# Reading a nanobody's interface with a Pseudomonas RelE/ParE toxin

Our starting design is a 122-residue nanobody modelled against a Pseudomonas RelE/ParE family toxin, part of a type II toxin-antitoxin system.

Target sequence: MRQLLFSAHARDDLQQIAKYIARDNPGRARSFVGELRTQCSRLITQPLLGMSRDDYAKGVRMITHGRYLIFYSVVANDVHIERVLHSARDIGRLFESSSVDH

Starting design: QVQLVESGGGLVQPGGSLRLSCAASGFTISKALMTWVRQAPGKGPEWIADIRPNGKKNRDDSTKGRFTISRDNAKNTLYLQMTSLKPEDTALYYCTAVVDDPLDYFTAREYRGPGTQVTVSS

Backbone model:
Amino acid sequence: MRQLLFSAHARDDLQQIAKYIARDNPGRARSFVGELRTQCSRLITQPLLGMSRDDYAKGVRMITHGRYLIFYSVVANDVHIERVLHSARDIGRLFESSSVDH
Amino acid sequence: QVQLVESGGGLVQPGGSLRLSCAASGFTISKALMTWVRQAPGKGPEWIADIRPNGKKNRDDSTKGRFTISRDNAKNTLYLQMTSLKPEDTALYYCTAVVDDPLDYFTAREYRGPGTQVTVSS
Repeated sequence: MRQLLFSAHARDDLQQIAKYIARDNPGRARSFVGELRTQCSRLITQPLLGMSRDDYAKGVRMITHGRYLIFYSVVANDVHIERVLHSARDIGRLFESSSVDH
Repeated sequence: QVQLVESGGGLVQPGGSLRLSCAASGFTISKALMTWVRQAPGKGPEWIADIRPNGKKNRDDSTKGRFTISRDNAKNTLYLQMTSLKPEDTALYYCTAVVDDPLDYFTAREYRGPGTQVTVSS
């Protein structure tokens, strides 16, 4: 039985996305975060769905939802969501400055 | 206690139809990612279709539209309508649910039913 776990950085990422959208559309902020979480749920049953992004960190994989990138790793049969970032941001720099929360 | 129980399998001739059911308890089906998976003897699990909390559906192209996922939220039950069945559809069919931890919004678990056997043979 596998679990889906959000890192501290990923939890903050989701909250910042929700706050940004909610400034103009609170209902859409809730629904969009729900869409992001649903995309993450697919990774439990299909953990190799994302493309390898070892260039950012060893063992990291990525899927997309809209303009957002979901970075994750598979650790001891569990799926860890590492970051959820808008594709327009400097992904390499943001990923470099964060630690994997294990 | 989360529980998933599949039913509706059996022996069917090629070209036939079946409707599989997955009765869920211990959580609200409309709040979970619900999935049908099949596994034939000696093969790995094969994704068939899912239905998301918002009602959107995905399905594997390999079934070529012969299988349709649906749910009845009032009965807390997931369905798979199977048509134009072929011998290669013979497998154990089971449902899965990804259910949020009631005490931790940022944790979810996958639950799986025991499955129902579908056998397509003359």

Numbering is sequential along each chain and follows no antibody scheme. The binder's CDR3 lies along the target's N-terminal strand, pairing backbone to backbone with target Arg2, Leu4 and Phe6. All three CDRs also meet the target helix around Arg37 to Ile44.

Every structure and binding verdict here is computed, and none has been checked by experiment. Each mutant is compared with the incumbent, the best design so far.

## Facing the helix

Problem: Is serine in place of the binder's Pro53 beneficial, detrimental or neutral?

Solution: Strongly detrimental, by prediction. Pro53 in CDR2 only grazes target Thr38, yet the mutant has no reliable pose. Proline's rigid ring may help shape the loop.

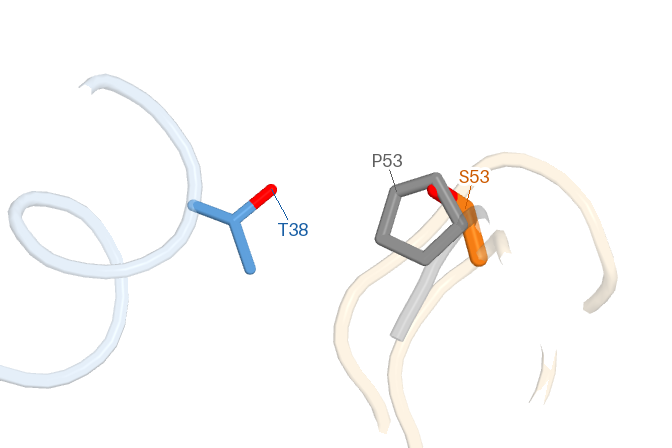
Serine (orange) in place of binder Pro53 (gray) is shown beside target Thr38 (blue). Dashes in these pictures mark polar contacts in a single prediction; only those that persist from model to model count as bonds in the text.

Problem: What should we expect from threonine in place of binder Val98?

Solution: Expect greatly diminished binding. Val98 in CDR3 rests against target Ser41 and Ile44, while the mutant cannot be placed with confidence. Threonine is similar in shape, so its polar hydroxyl is the likely difficulty.

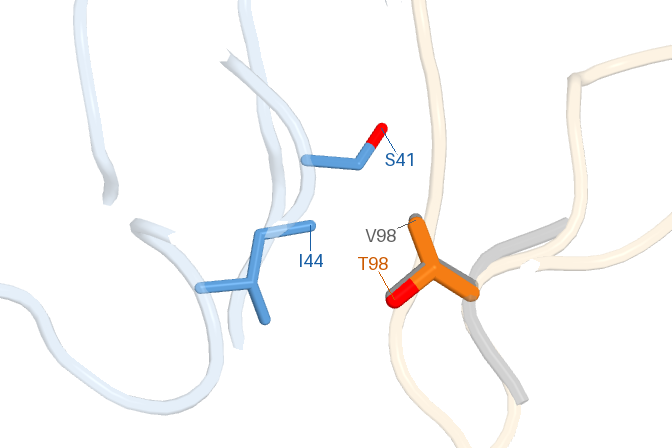
Threonine in place of binder Val98 appears with target Ser41 and Ile44.

## Around the strand and helices

Problem: Does leucine in place of binder Phe106 weaken or strengthen the association?

Solution: It weakens the predicted association. Phe106 in CDR3 pairs its backbone with target Phe6 and lies against Phe6 and Arg11. Leucine leaves the pose uncertain, suggesting that hydrophobicity alone cannot replace a flat ring.

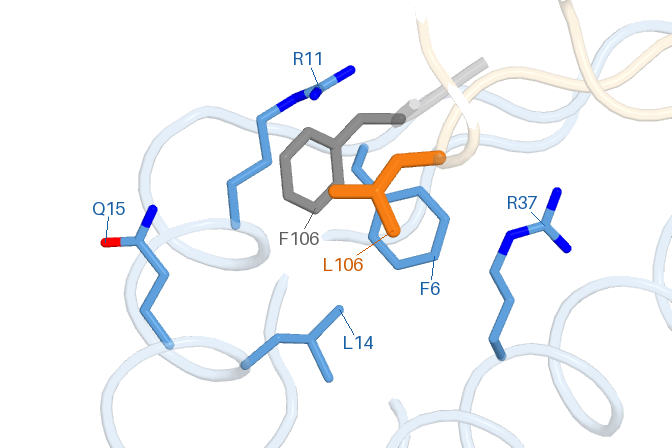
Leucine in place of binder Phe106 appears with target Phe6, Arg11 and Leu14.

Problem: Would lysine in place of binder Phe106 hurt the grip?

Solution: Yes, predicted binding falls sharply. No dependable pose remains, plausibly because lysine removes the ring and brings a positive charge toward target Arg11.

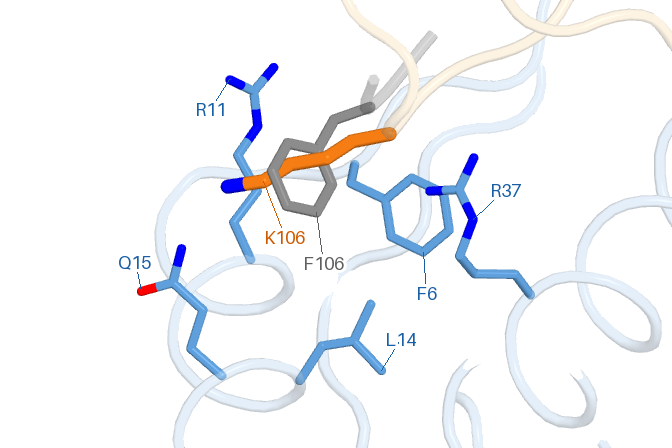
Lysine in place of binder Phe106 is overlaid on the incumbent's pose near target Phe6, Arg11 and Arg37.

Problem: With arginine in place of its Val98, does the binder hold more tightly than the incumbent?

Solution: No, modelled binding is far weaker, and the pose is unresolved. A long, charged side chain probably fits poorly where compact valine meets target Ser41 and Ile44.

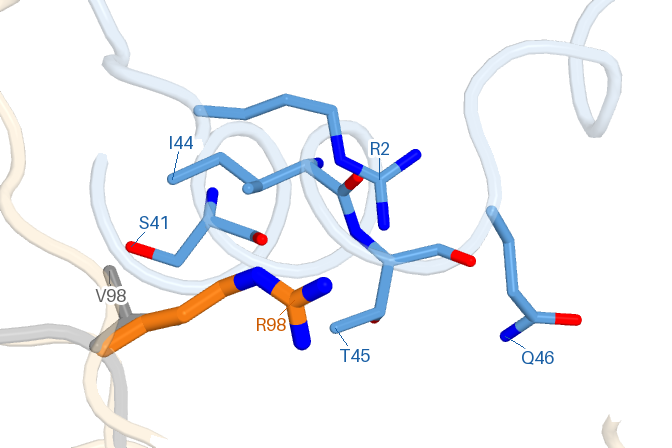
Arginine in place of binder Val98 is overlaid on the incumbent's pose near target Ser41, Ile44 and Thr45.

Problem: Which label suits aspartate in place of binder Phe106: beneficial, detrimental or neutral?

Solution: Severely detrimental in the model, which finds no convincing pose. A charge complementary to target Arg11 apparently cannot make up for the ring's packing.

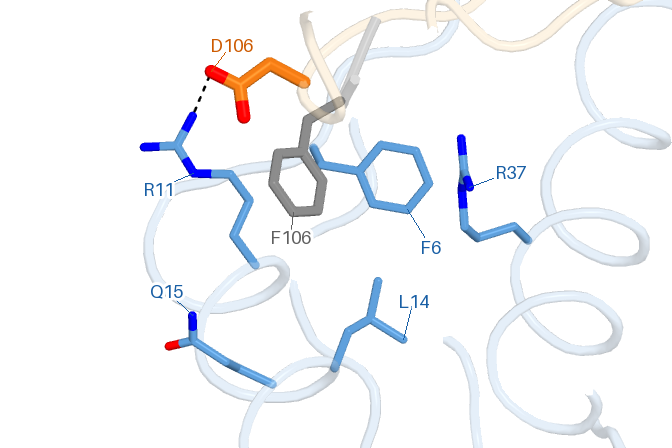
Aspartate in place of binder Phe106 appears with target Phe6, Arg11 and Arg37.

Problem: Briefly, what is the expected effect of arginine in place of binder Asn58?

Solution: Binding is expected to drop steeply. Asn58 in CDR2 just brushes target Arg42, and the mutant's placement is unreliable. Repulsion between the two arginines is a reasonable guess.

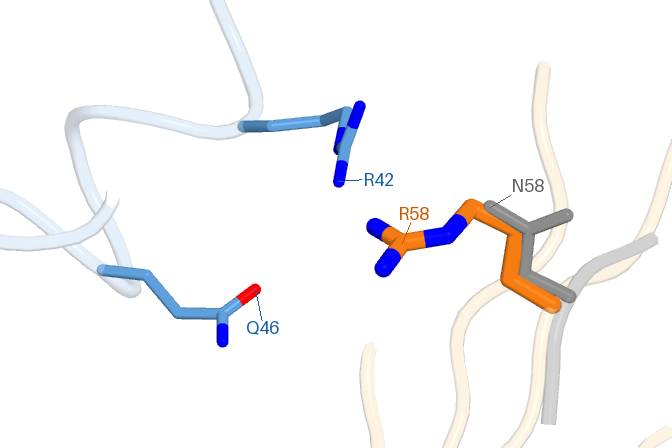
Arginine in place of binder Asn58 appears with target Arg42 and Gln46.

Problem: Is the association stronger or weaker with valine in place of binder Phe106?

Solution: Much weaker, as computed, with no trustworthy pose. Short, branched valine probably cannot cover the surface that the ring covers on target Phe6 and Arg11.

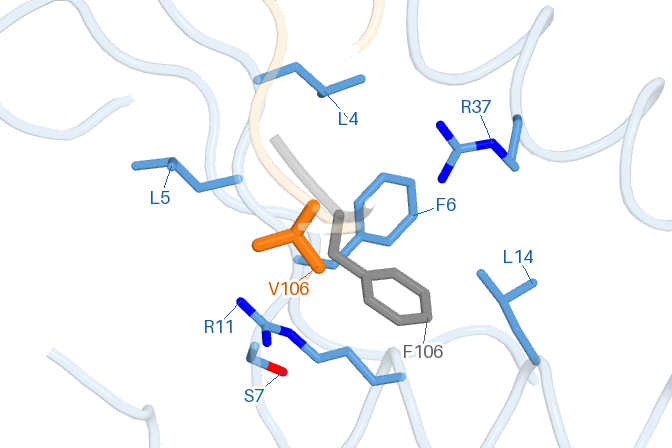
Valine in place of binder Phe106 is overlaid on the incumbent's pose near target Phe6, Arg11 and Leu14.

## Along CDR3

Problem: Would leucine in place of binder Glu110 loosen the hold on the target?

Solution: No, predicted binding holds about steady, and the incumbent stays. Glu110 forms a salt bridge and a backbone hydrogen bond with target Arg2, and touches target Ile44. Leucine gives up the bridge but keeps the backbone bond and packs against both residues, so the charge seems dispensable.

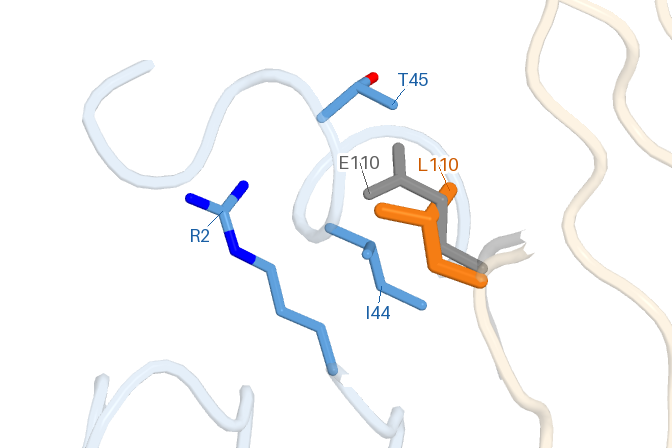
Leucine in place of binder Glu110 appears with target Arg2, Ile44 and Thr45.

Problem: Does glycine in place of binder Ala108 give tighter binding than the incumbent's?

Solution: No, predicted binding is far weaker. Ala108 pairs backbones with target Leu4 and nestles against it, whereas the mutant lacks a credible pose. Glycine removes a methyl group and may make this paired stretch too flexible.

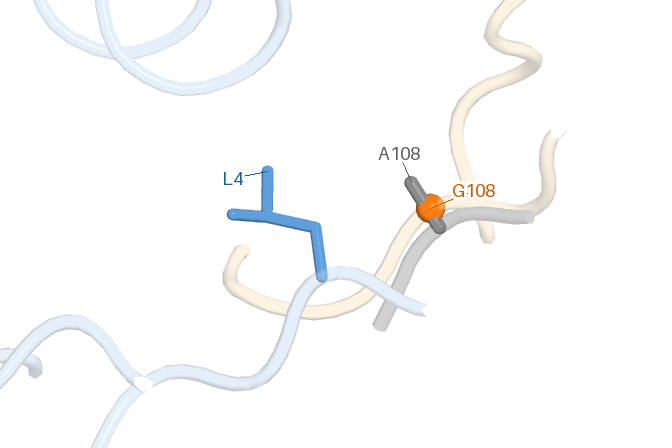
Glycine in place of binder Ala108 is overlaid on the incumbent's pose beside target Leu4.

Problem: Would you call aspartate in place of binder Tyr105 beneficial, detrimental or neutral?

Solution: Highly detrimental, the prediction says. Tyr105 leans on target Arg37 and hydrogen-bonds to it through the binder's backbone. With aspartate the pose becomes doubtful, suggesting that an opposite charge cannot replace tyrosine's broad contact.

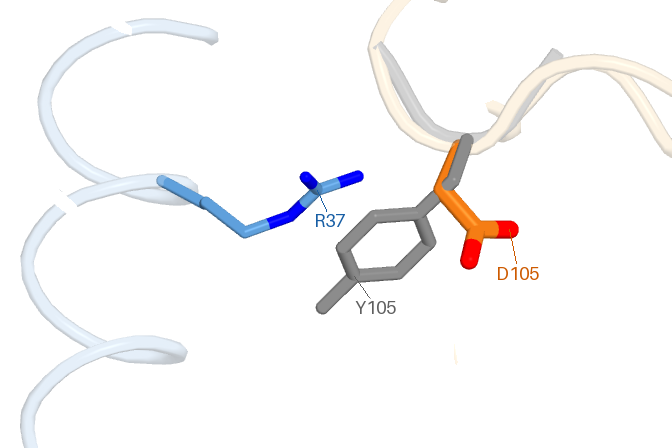
Aspartate in place of binder Tyr105 appears with target Arg37.

Problem: What does asparagine in place of binder Phe106 do to expected binding?

Solution: Expected binding is greatly diminished, and no firm pose emerges. A small polar amide is presumably a poor substitute for a ring against target Phe6 and Arg11.

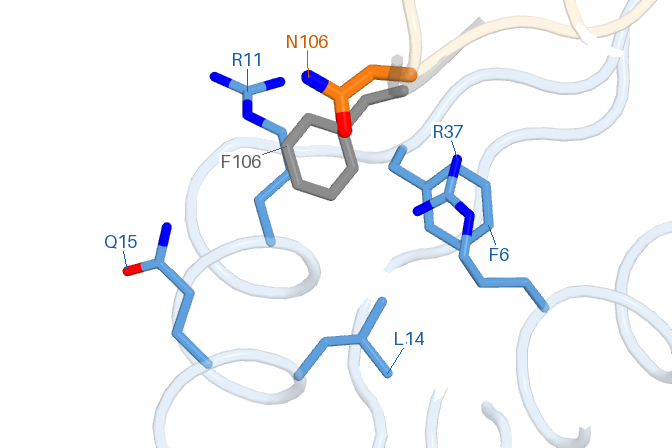
Asparagine in place of binder Phe106 appears with target Phe6, Arg11 and Gln15.

Problem: Does phenylalanine in place of binder Tyr105 weaken or strengthen the association?

Solution: It greatly weakens the modelled association. Only a hydroxyl is removed, yet the binder can no longer be placed reliably. Tyrosine's packing and backbone bond with target Arg37 do not explain so large a loss.

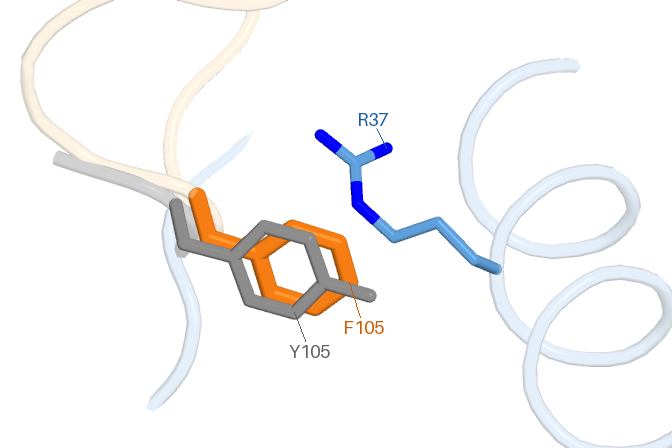
Phenylalanine in place of binder Tyr105 appears with target Arg37.

Problem: Would tyrosine in place of binder Phe106 hurt the grip?

Solution: No, it improves the predicted grip, and this mutant becomes the incumbent. Tyrosine keeps the backbone bond with target Phe6 and the packing against Phe6 and Arg11, and adds a hydrogen bond to target Gln15. Elsewhere, binder Glu110 gains packing against target Arg2. The benefit plausibly comes from adding a polar tip while preserving the ring.

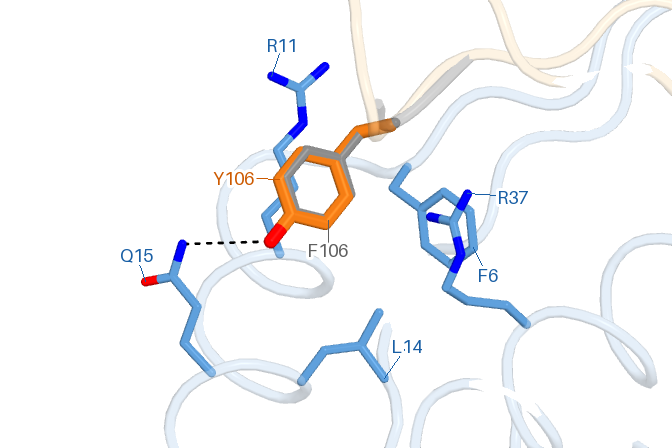
Tyrosine in place of binder Phe106 appears with target Phe6, Arg11 and Gln15.

Problem: With isoleucine in place of its Thr107, does the binder hold more tightly than the incumbent?

Solution: Yes, it is predicted to bind more tightly, and Ile107 is carried forward with Tyr106. Both threonine and isoleucine touch target Leu5, but the wholly nonpolar side chain probably suits leucine better. Binder Asp104 also gains a salt bridge with target Arg11. Tyr106 loses its bond to target Gln15, so that bond appears inessential.

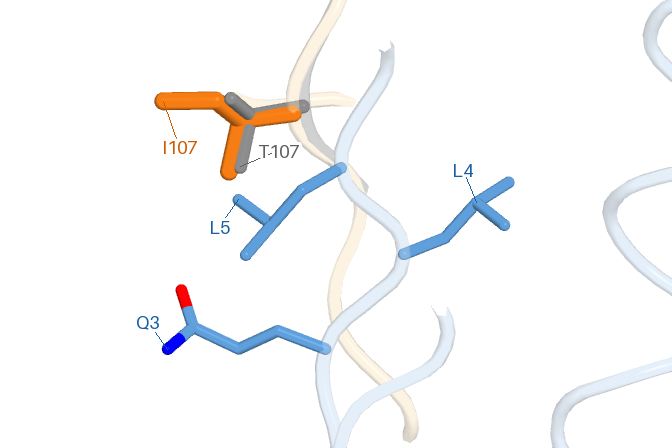
Isoleucine in place of binder Thr107 appears with target Gln3, Leu4 and Leu5.

Problem: Is aspartate in place of binder Glu110 beneficial, detrimental or neutral?

Solution: Detrimental, as predicted by the model, so glutamate stays. Aspartate retains the backbone pairing and salt bridge with target Arg2, adds a bond to its backbone, and still touches target Ile44. However, it lacks the hydrogen bond that Glu110 now makes to target Thr45. Since leucine is tolerated in the starting design, reach or nonpolar surface may count for more than charge.

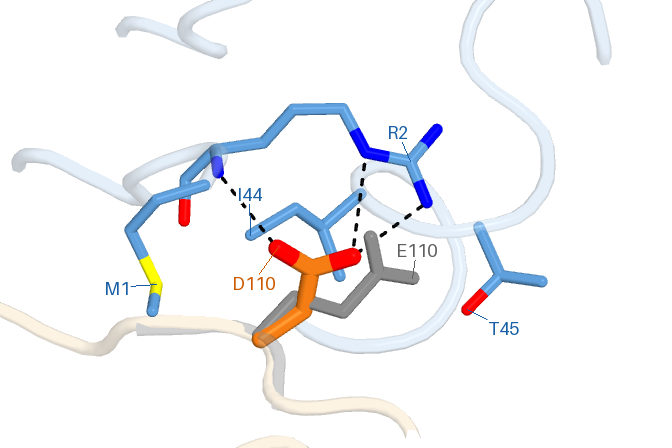
Aspartate in place of binder Glu110 appears with target Arg2, Ile44 and Thr45.

## CDR2 and CDR1 beside target Arg42

Problem: What effect should we expect from glutamate in place of binder Arg52?

Solution: Expect enhanced binding, and Glu52 joins the incumbent. Arg52 rests on target Thr38 but holds a positive charge close to target Arg42. Glutamate keeps the Thr38 contact and hydrogen-bonds to target Gln39. Binder Asp50 gains a salt bridge with Arg42, while binder Trp47 and Pro53 settle against target Thr45 and Thr38, respectively. Relieving the repulsion probably lets this whole face sit closer.

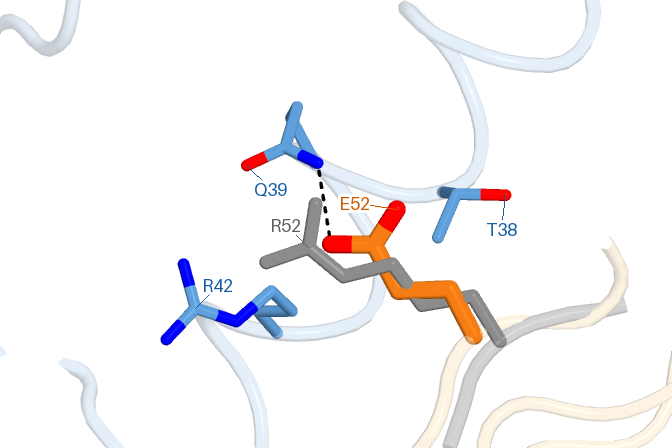
Glutamate in place of binder Arg52 appears with target Thr38, Gln39 and Arg42.

Problem: Does histidine in place of binder Leu33 strengthen or weaken the association?

Solution: It weakens the computed association, so leucine stays. Both side chains at this CDR1 position lie against target Ser41 and Arg42, and histidine adds a hydrogen bond to Ser41. But binder Trp47 loses its packing with target Thr45, binder Glu52 its bond to target Gln39, and binder Asn58 its packing with target Arg42. The new bond apparently fails to repay these losses.

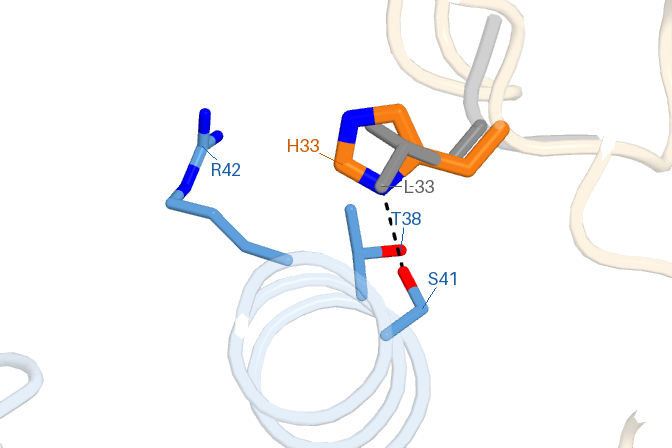
Histidine in place of binder Leu33 appears with target Thr38, Ser41 and Arg42.

## The whole interface

The best design of the series has glutamate in place of Arg52, tyrosine in place of Phe106 and isoleucine in place of Thr107. Its predicted binding is far better than the starting design's, and its interface is modelled with confidence.

Final design: QVQLVESGGGLVQPGGSLRLSCAASGFTISKALMTWVRQAPGKGPEWIADIEPNGKKNRDDSTKGRFTISRDNAKNTLYLQMTSLKPEDTALYYCTAVVDDPLDYYIAREYRGPGTQVTVSS

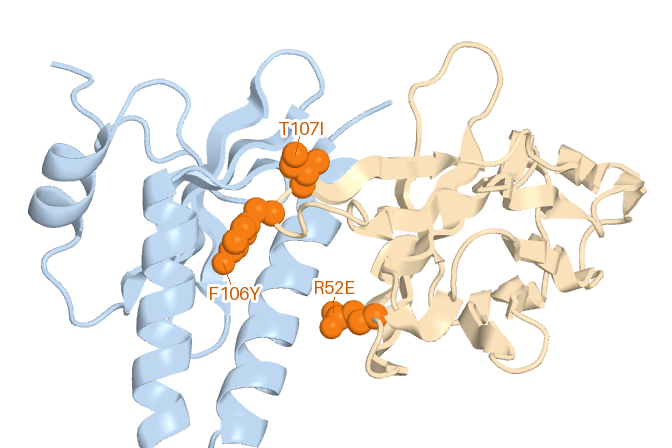
The final complex shows the target in pale blue and the binder in pale orange, with binder Glu52, Tyr106 and Ile107 as orange spheres.

What, then, does this target want? Along its N-terminal strand, the predictions favor backbone pairing from binder positions 106, 108 and 110. They prefer an aromatic ring at 106, with tyrosine the best tried, nonpolar isoleucine at 107, and alanine over glycine at 108. Position 110 accepts glutamate or, in the starting design, leucine, while aspartate does less well.

Along the helix, the predictions favor leucine at binder position 33, proline at 53, compact nonpolar valine at 98, and tyrosine at 105, where even phenylalanine falls far short. Near target Arg42 they favor an acidic patch, supplied by binder Asp50 and Glu52.

They argue against arginine at binder positions 52, 58 and 98, against removing the ring at 105 or 106, and against introducing polar groups at 33 or 98.